A lone phenylalanine sits on a strand beside a run of acidic side chains, marking one face of a TOBE domain-containing protein from Nocardia. That protein was the target for a nanobody, edited by a script that always worked from the best design so far, the baseline. Nothing here was measured: structures and outcomes alike are predictions.

Target sequence: MLVTLLTDMPTGKSGMVRSHGGEWPAVWVGTSPGVGGVQYDVEIEVDDEHSKIEVCGSNSPREGIYLKDEGLKVCGTVNTVYEDGIIALDLKPGNLLLEIQSQSSEMHVGQVVCVSPSVISIFPTGI

Starting nanobody: QVQLVESGGGLVQPGGSLRLSCAASGFDFGISRMTWVRQAPGKGPEWIAVIKVRGARIRTDSTKGRFTISRDNAKNTLYLQMTSLKPEDTALYYCAKTKRSTDEIDYRGPGTQVTVSS

The predicted pose of the binder on its target:
């Protein structure tokens, strides 16, 4: 997915970025420092394995990454449900693997779900 | 060129322990999403464990509490510590570099055989 860095971001440091859905904090994980004002194609990881997945109803947020008053929210359409509870989300644009605790949810391809991670890490694609 | 080379497999009795190693080169190991996969004869692949920059997870319930994934980024080496081994743990074990957005394997090693038998 494409994000614009709002500040210079050294490797391993947090900064504000902009995507389709707005501005949100991220940790930059690149081999070179990220340059403020530059747009990058990135992959995303979330590291909050304790977050609950919420199945979104018709009045739920759209797919995307949001900073709300209660913190980060990541919403996506379920693409794949793995047997071990890992879920592939389409953020439209962008993709994310969710590594949730086995908490019960029956997840189906095509559902819109949201999570509230503590940290989002972004990895520039040069691969 | 990317290389992944597993070692530490072998024949072990039930209840025994093994530590598998995976030596990595040709890519940025320290920021990579790495996984252990096992494949027993006549079975599909089984995803055992994954390690990311921030965190790790055991993915197979039958190995939870017995297997631990770890990495040493200074040595570019991935580990799988296995304890309380059972005959059903018999398989070819290989390490892989995977994508972050899917479980797609970018690169894998040839694997190391683990055989648990009395």
């Amino acid at each position: 997915m494409l994000v614009t860095l709002l500040t210079d971001m050294p490797t391993g440091k947090s900064g504000m970025v902009r995507s389709h859905g707005g501005e949100w904090p991220a940790v930059w994980v690149g081999t070179s420092p990220g340059v403020g004002g530059v747009q990058y194609d990135v992959e995303i990881e979330v590291d909050d394995e304790h977050s609950k997945i919420e199945v979104c109803g018709s009045n739920s947020p759209r797919e995307g990454i949001y900073l709300k008053d209660e913190g980060l929210k990541v919403c996506g359409t379920v693409n794949t449900v793995y047997e071990d509870g890992i879920i592939a989300l389409d953020l439209k644009p962008g993709n994310l693997l969710l590594e949730i605790q086995s908490q019960s949810s029956e997840m189906h391809v095509g559902q819109v779900v949201c999570v509230s991670p503590s940290v989002i890490s972004i990895f520039p694609t040069g691969i | 060129q990317v290389q992944l080379v597993e070692s530490g497999g072998g024949l072990v009795q039930p209840g025994g322990s093994l530590r598998l190693s995976c030596a990595a080169s040709g890519f940025d190991f320290g920021i990579s999403r790495m996984t252990w996969v096992r494949q027993a004869p006549g079975k599909g692949p089984e995803w055992i464990a994954v390690i990311k920059v921030r965190g790790a997870r055991i993915r197979t319930d039958s190995t939870k509490g017995r297997f631990t994934i770890s990495r040493d980024n200074a040595k570019n080496t991935l580990y799988l510590q296995m304890t309380s081994l059972k005959p059903e743990d018999t398989a070819l074990y290989y390490c892989a570099k995977t994508k972050r957005s899917t479980d797609e394997i970018d690169y894998r090693g040839p694997g190391t055989q683990v055989t648990v038998s009395s």

Numbering runs sequentially along each chain rather than by an antibody scheme, and all edits are in the binder.

## Candidate 1: K52→E

In CDR2, K52 lay against target E45 and formed a salt bridge with target E99. Introducing glutamate lowered predicted binding sharply. No reliable pose emerged, probably because a negative charge now faced acidic neighbours.

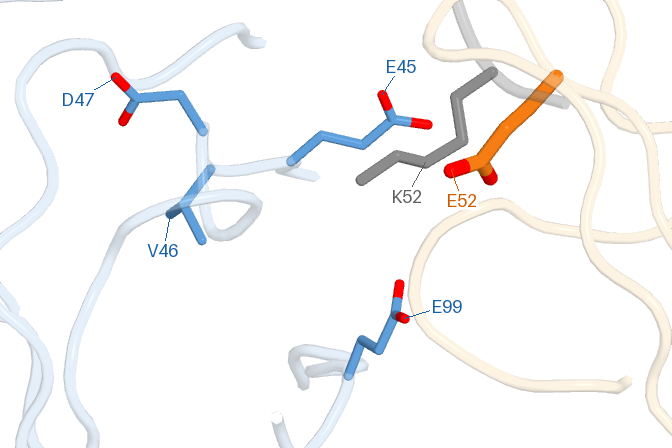
K52→E, with the old side chain gray, the new one orange, and target E45, V46, D47 and E99 blue. Here and below, any dashes link polar atoms that lie close in one sampled model; the text counts only contacts that most of the models share.

## Candidate 2: R57→K

Also in CDR2, R57 hydrogen-bonded to the target backbone at D84, E99 and I100. Against the baseline, lysine was predicted to be about equivalent, and it was not adopted. It kept the bond to target I100 and rested against I86 and E99, suggesting that arginine's other backbone bonds were replaceable.

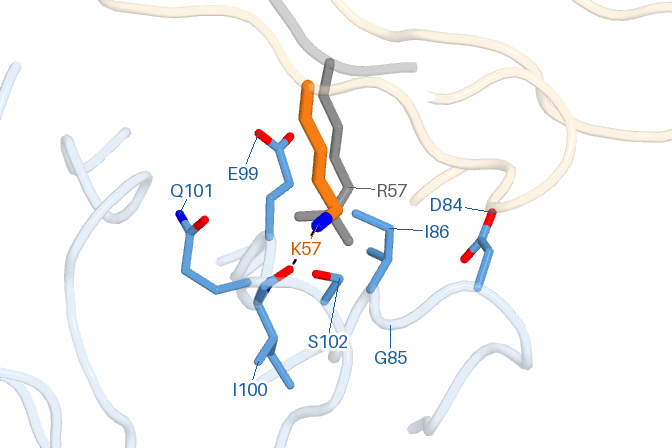
R57→K near target D84, I86, E99 and I100.

## Candidate 3: R100→H

R100, in CDR3, formed salt bridges with target E43 and E45 and touched F123, the site's phenylalanine. Following the edit, the complex was predicted to be more stable, and this became the baseline.

Histidine kept those neighbours, hydrogen-bonding to target E45 and, through its own backbone, to E43. A compact polar ring may fit these strands better. Contacts also shifted elsewhere: binder K99 reached target E43, while binder R33 lost its salt bridge to target E99.

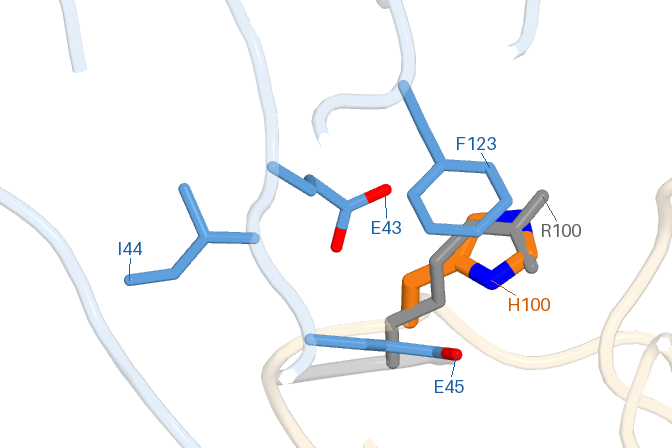
R100→H beside target E43, I44, E45 and F123.

## Candidate 4: I31→H

I31, in CDR1, rested on target loop residues V29 and G30. In the histidine variant, modelled binding was far weaker than in the baseline. The ring still touched target V29 but lost G30, and the pose shifted. This spot plausibly prefers a nonpolar side chain.

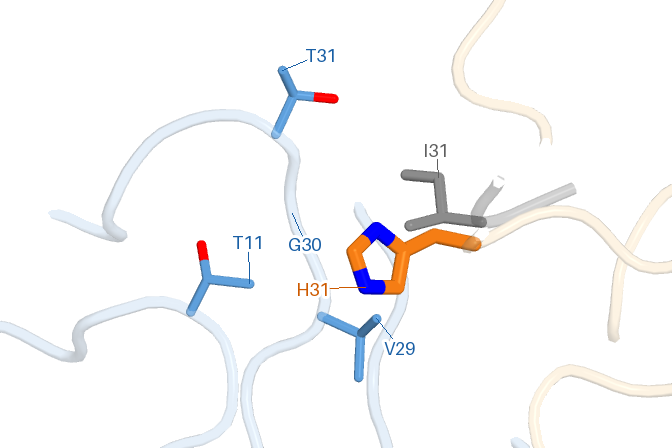
I31→H near target V29, G30 and T31.

## Candidate 5: V53→F/R57→Y

In CDR2, V53 only grazed target F123, while R57 touched target I86 and bonded to the backbone of D84 and I100. The paired edits improved predicted engagement, and both were carried forward.

F53 packed against target V29 and F123, with its backbone bonding to E45. Y57 lay on target I86 and E99, and binder K52 gained a salt bridge to target D48. The rings probably covered nonpolar surface better, though neither edit can be credited alone.

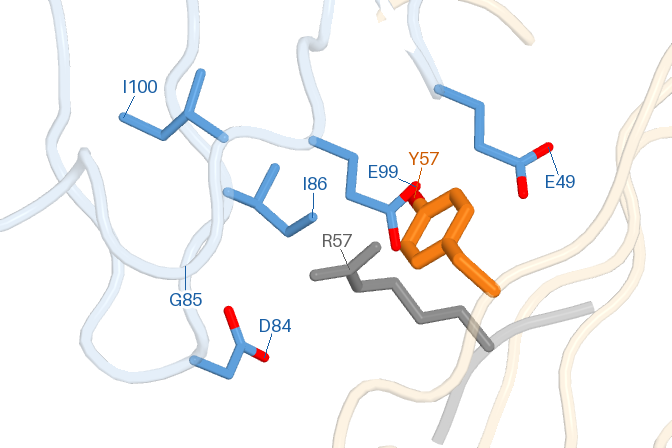
R57→Y near target D84, I86, E99 and I100.

## Candidate 6: R59→Q

R59, in CDR2, leaned on target I86 and paired with the charge of D84. Introducing glutamine cut predicted binding severely. The nanobody had no dependable placement, perhaps because a shorter, neutral side chain could not replace the salt bridge.

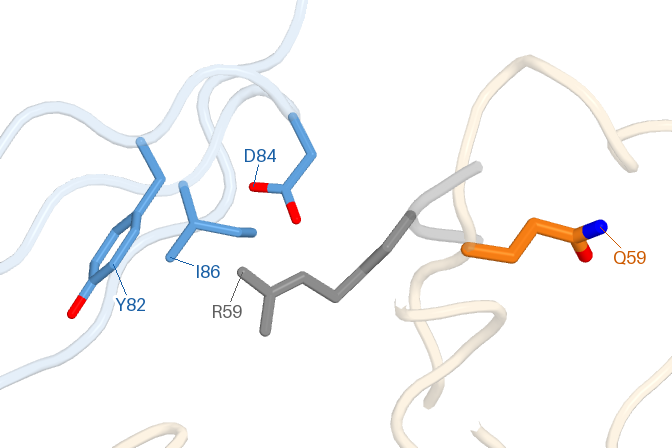
R59→Q laid onto the earlier pose, with target Y82, D84 and I86.

## Candidate 7: R59→Y

Tyrosine next replaced the same arginine beside target D84 and I86. The prediction was far worse than for the baseline. The nanobody took a different pose, in which Y59 made no lasting target contact. Aromatic bulk apparently could not stand in for positive charge.

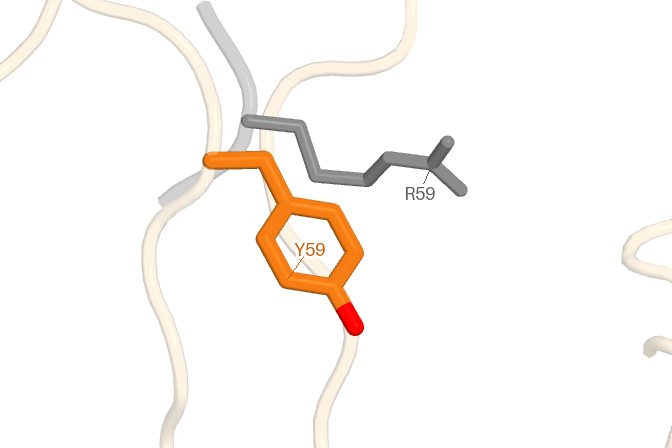
R59→Y with the old binder laid onto the new pose and no target residue near enough to draw.

## Candidate 8: H100→F

H100 touched target E43, E45 and F123, with hydrogen bonds to both glutamates. Following the edit, the modelled complex was far less stable. Phenylalanine retained the contacts with target E43 and F123 but lost those with E45. Its ring cannot donate a hydrogen bond, which likely mattered beside that carboxylate.

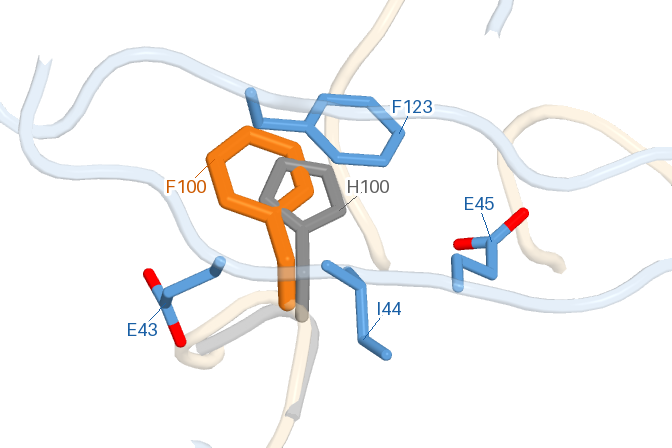
H100→F beside target E43, I44, E45 and F123.

## Candidate 9: R54→H

R54, in CDR2, lay against target V119. In the histidine variant, predicted binding was weaker than in the baseline.

H54 touched more of the target, adding E45, V46, D47 and a hydrogen bond to S121. Binder K52 lost its bond to the target V46 backbone and binder Y57 left target I86, yet salt bridges to target E99 appeared. These mixed changes do not clearly explain the result.

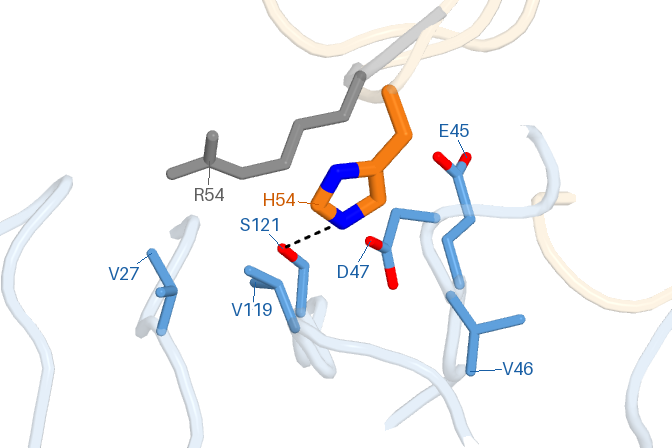
R54→H among target E45, V46, D47, V119 and S121.

## Candidate 10: S101→T

S101, in CDR3, hydrogen-bonded to target E43 through both backbone and side chain, and touched target N95. Threonine reduced predicted engagement. It preserved those contacts, but neighbouring binder T102 lost touch with target N95. The extra methyl group may have nudged the loop.

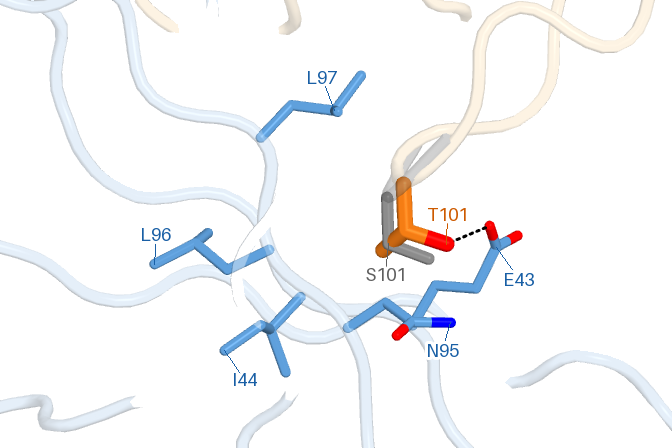
S101→T near target E43, I44, N95 and L97.

## Candidate 11: S101→R

The same serine, next to target E43 and N95, became arginine. Introducing it lowered predicted binding greatly. R101 formed a salt bridge with target E43, but binder T102 and Y57 came away from target N95 and I86, respectively. Accommodating its bulk probably cost more than the charge pair returned.

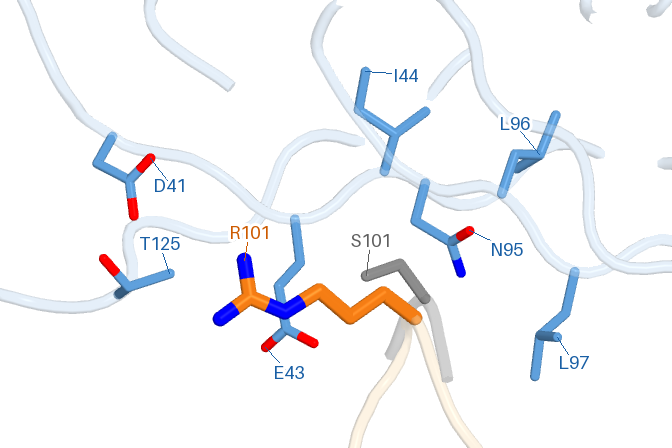
R101 from the S101→R edit, near target D41, E43, N95 and L97.

## Candidate 12: K52→M

By now K52 touched target E45, bonded to the backbone of V46 and formed a salt bridge with D48. Compared with the baseline, methionine was predicted to be far worse. No trustworthy pose was found. Methionine is similar in length but uncharged, so this result, like the glutamate one, points to a need for lysine's positive tip.

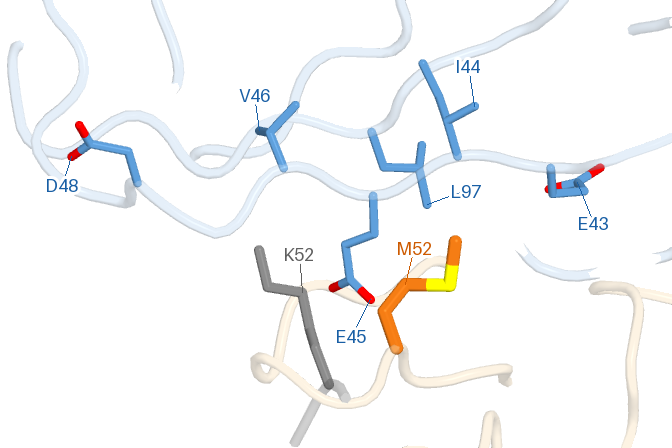
K52→M near target E45, V46, D48 and L97.

## Candidate 13: S101→G

This edit removed the serine side chain that bonded to target E43 and sat by N95. Afterwards, the complex was predicted to be less stable. Glycine instead made backbone hydrogen bonds with target I44 and L97. Taken with threonine and arginine, it suggests that the position suits a hydroxyl with minimal bulk.

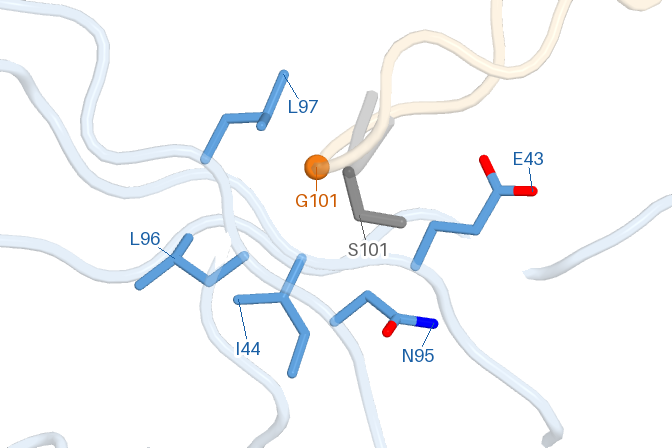
S101→G near target E43, I44, N95 and L97.

## Candidate 14: G55→R

G55, in CDR2, had no consistent contact with the target. In the arginine variant, predicted binding was stronger, and it became the baseline.

R55 formed a salt bridge with target D48, lay against E49 and bonded to the backbone of E99. Binder R33 and K52 also regained salt bridges to target E99. A long, positive side chain seems well suited to spanning these acidic loops.

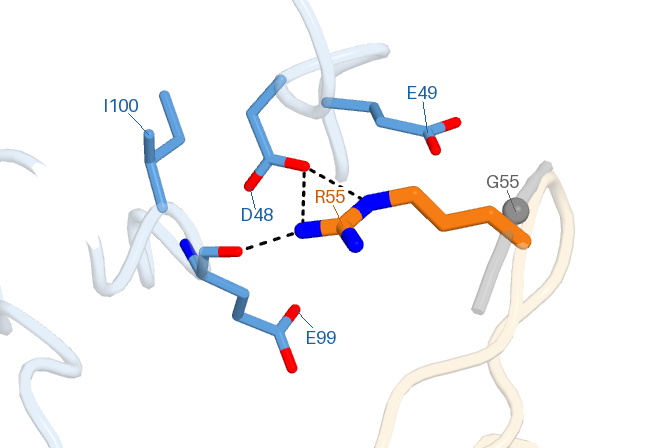
G55→R near target D48, E49, E99 and I100.

## Candidate 15: Y57→N

Y57 now covered target I86, E99 and Q101 and hydrogen-bonded to E99. Asparagine greatly reduced predicted engagement. It only brushed those residues, and binder K52 lost its salt bridge to target E99. Asparagine probably lacked the reach that arginine, lysine and tyrosine all offered.

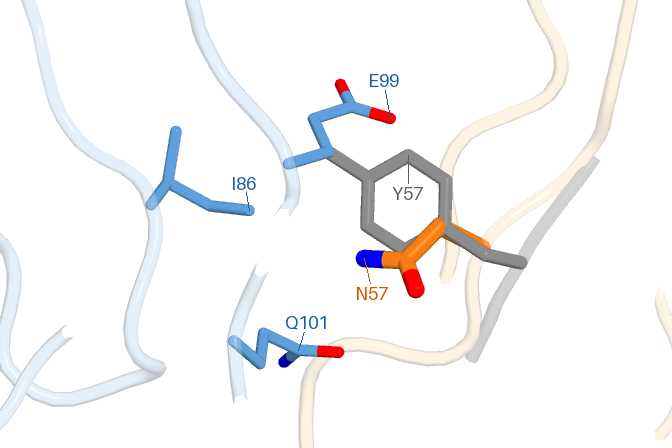
Y57→N beside target I86, E99 and Q101.

## Candidate 16: R59→L/D103→E

R59 held its contacts with target D84 and I86, and its backbone bonded to target Q101. D103, in CDR3, just skimmed target Y82 and L97. Introducing both edits lowered predicted binding steeply, leaving no reliable pose. Loss of the arginine's salt bridge would fit the earlier edits at position 59, but D103→E was never tested alone.

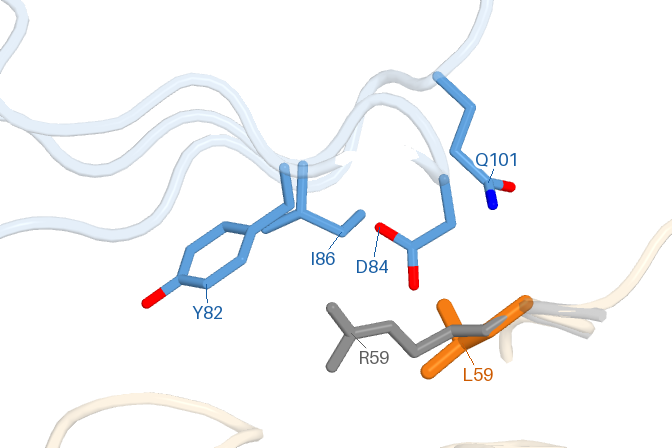
R59→L laid onto the earlier pose, with target Y82, D84, I86 and Q101.

## The final design

The best design was candidate 14, carrying V53→F/G55→R/R57→Y/R100→H. It was predicted to bind far better than the starting nanobody, with a confidently modelled interface.

Final sequence: QVQLVESGGGLVQPGGSLRLSCAASGFDFGISRMTWVRQAPGKGPEWIAVIKFRRAYIRTDSTKGRFTISRDNAKNTLYLQMTSLKPEDTALYYCAKTKHSTDEIDYRGPGTQVTVSS

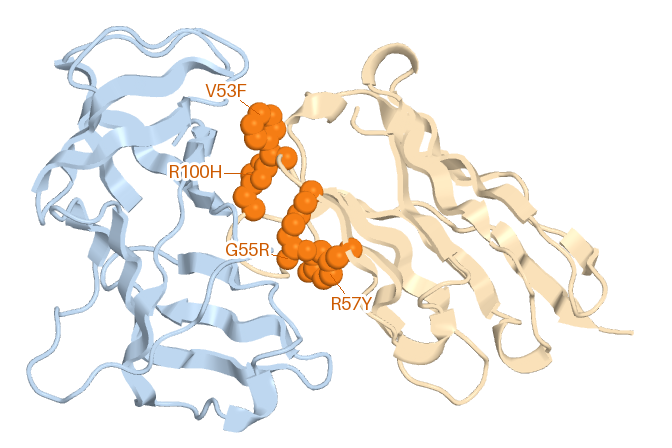
The whole final complex, with the target pale blue, the binder pale orange and side chains that differ from the start as orange spheres.

## What this target wants

The predictions favor positive charge in CDR2 facing the target's acidic loops: binder K52 and R55 near target D48 and E99, and binder R59 at target D84. They also favor the aromatic pair of binder F53, over target V29 and F123, and binder Y57, over target I86 and E99. In CDR3, they prefer compact hydrogen-bonding residues, H100 and S101, along the target strand carrying E43 and E45. In CDR1, nonpolar I31 suits target V29.

They argue against removing the binder's charge at 52 or 59, putting histidine at 31 or 54, using a short side chain at 57 or a nonpolar ring at 100, and enlarging or removing the side chain at 101. Even on this acidic surface, an added salt bridge appears to help only where the side chain fits.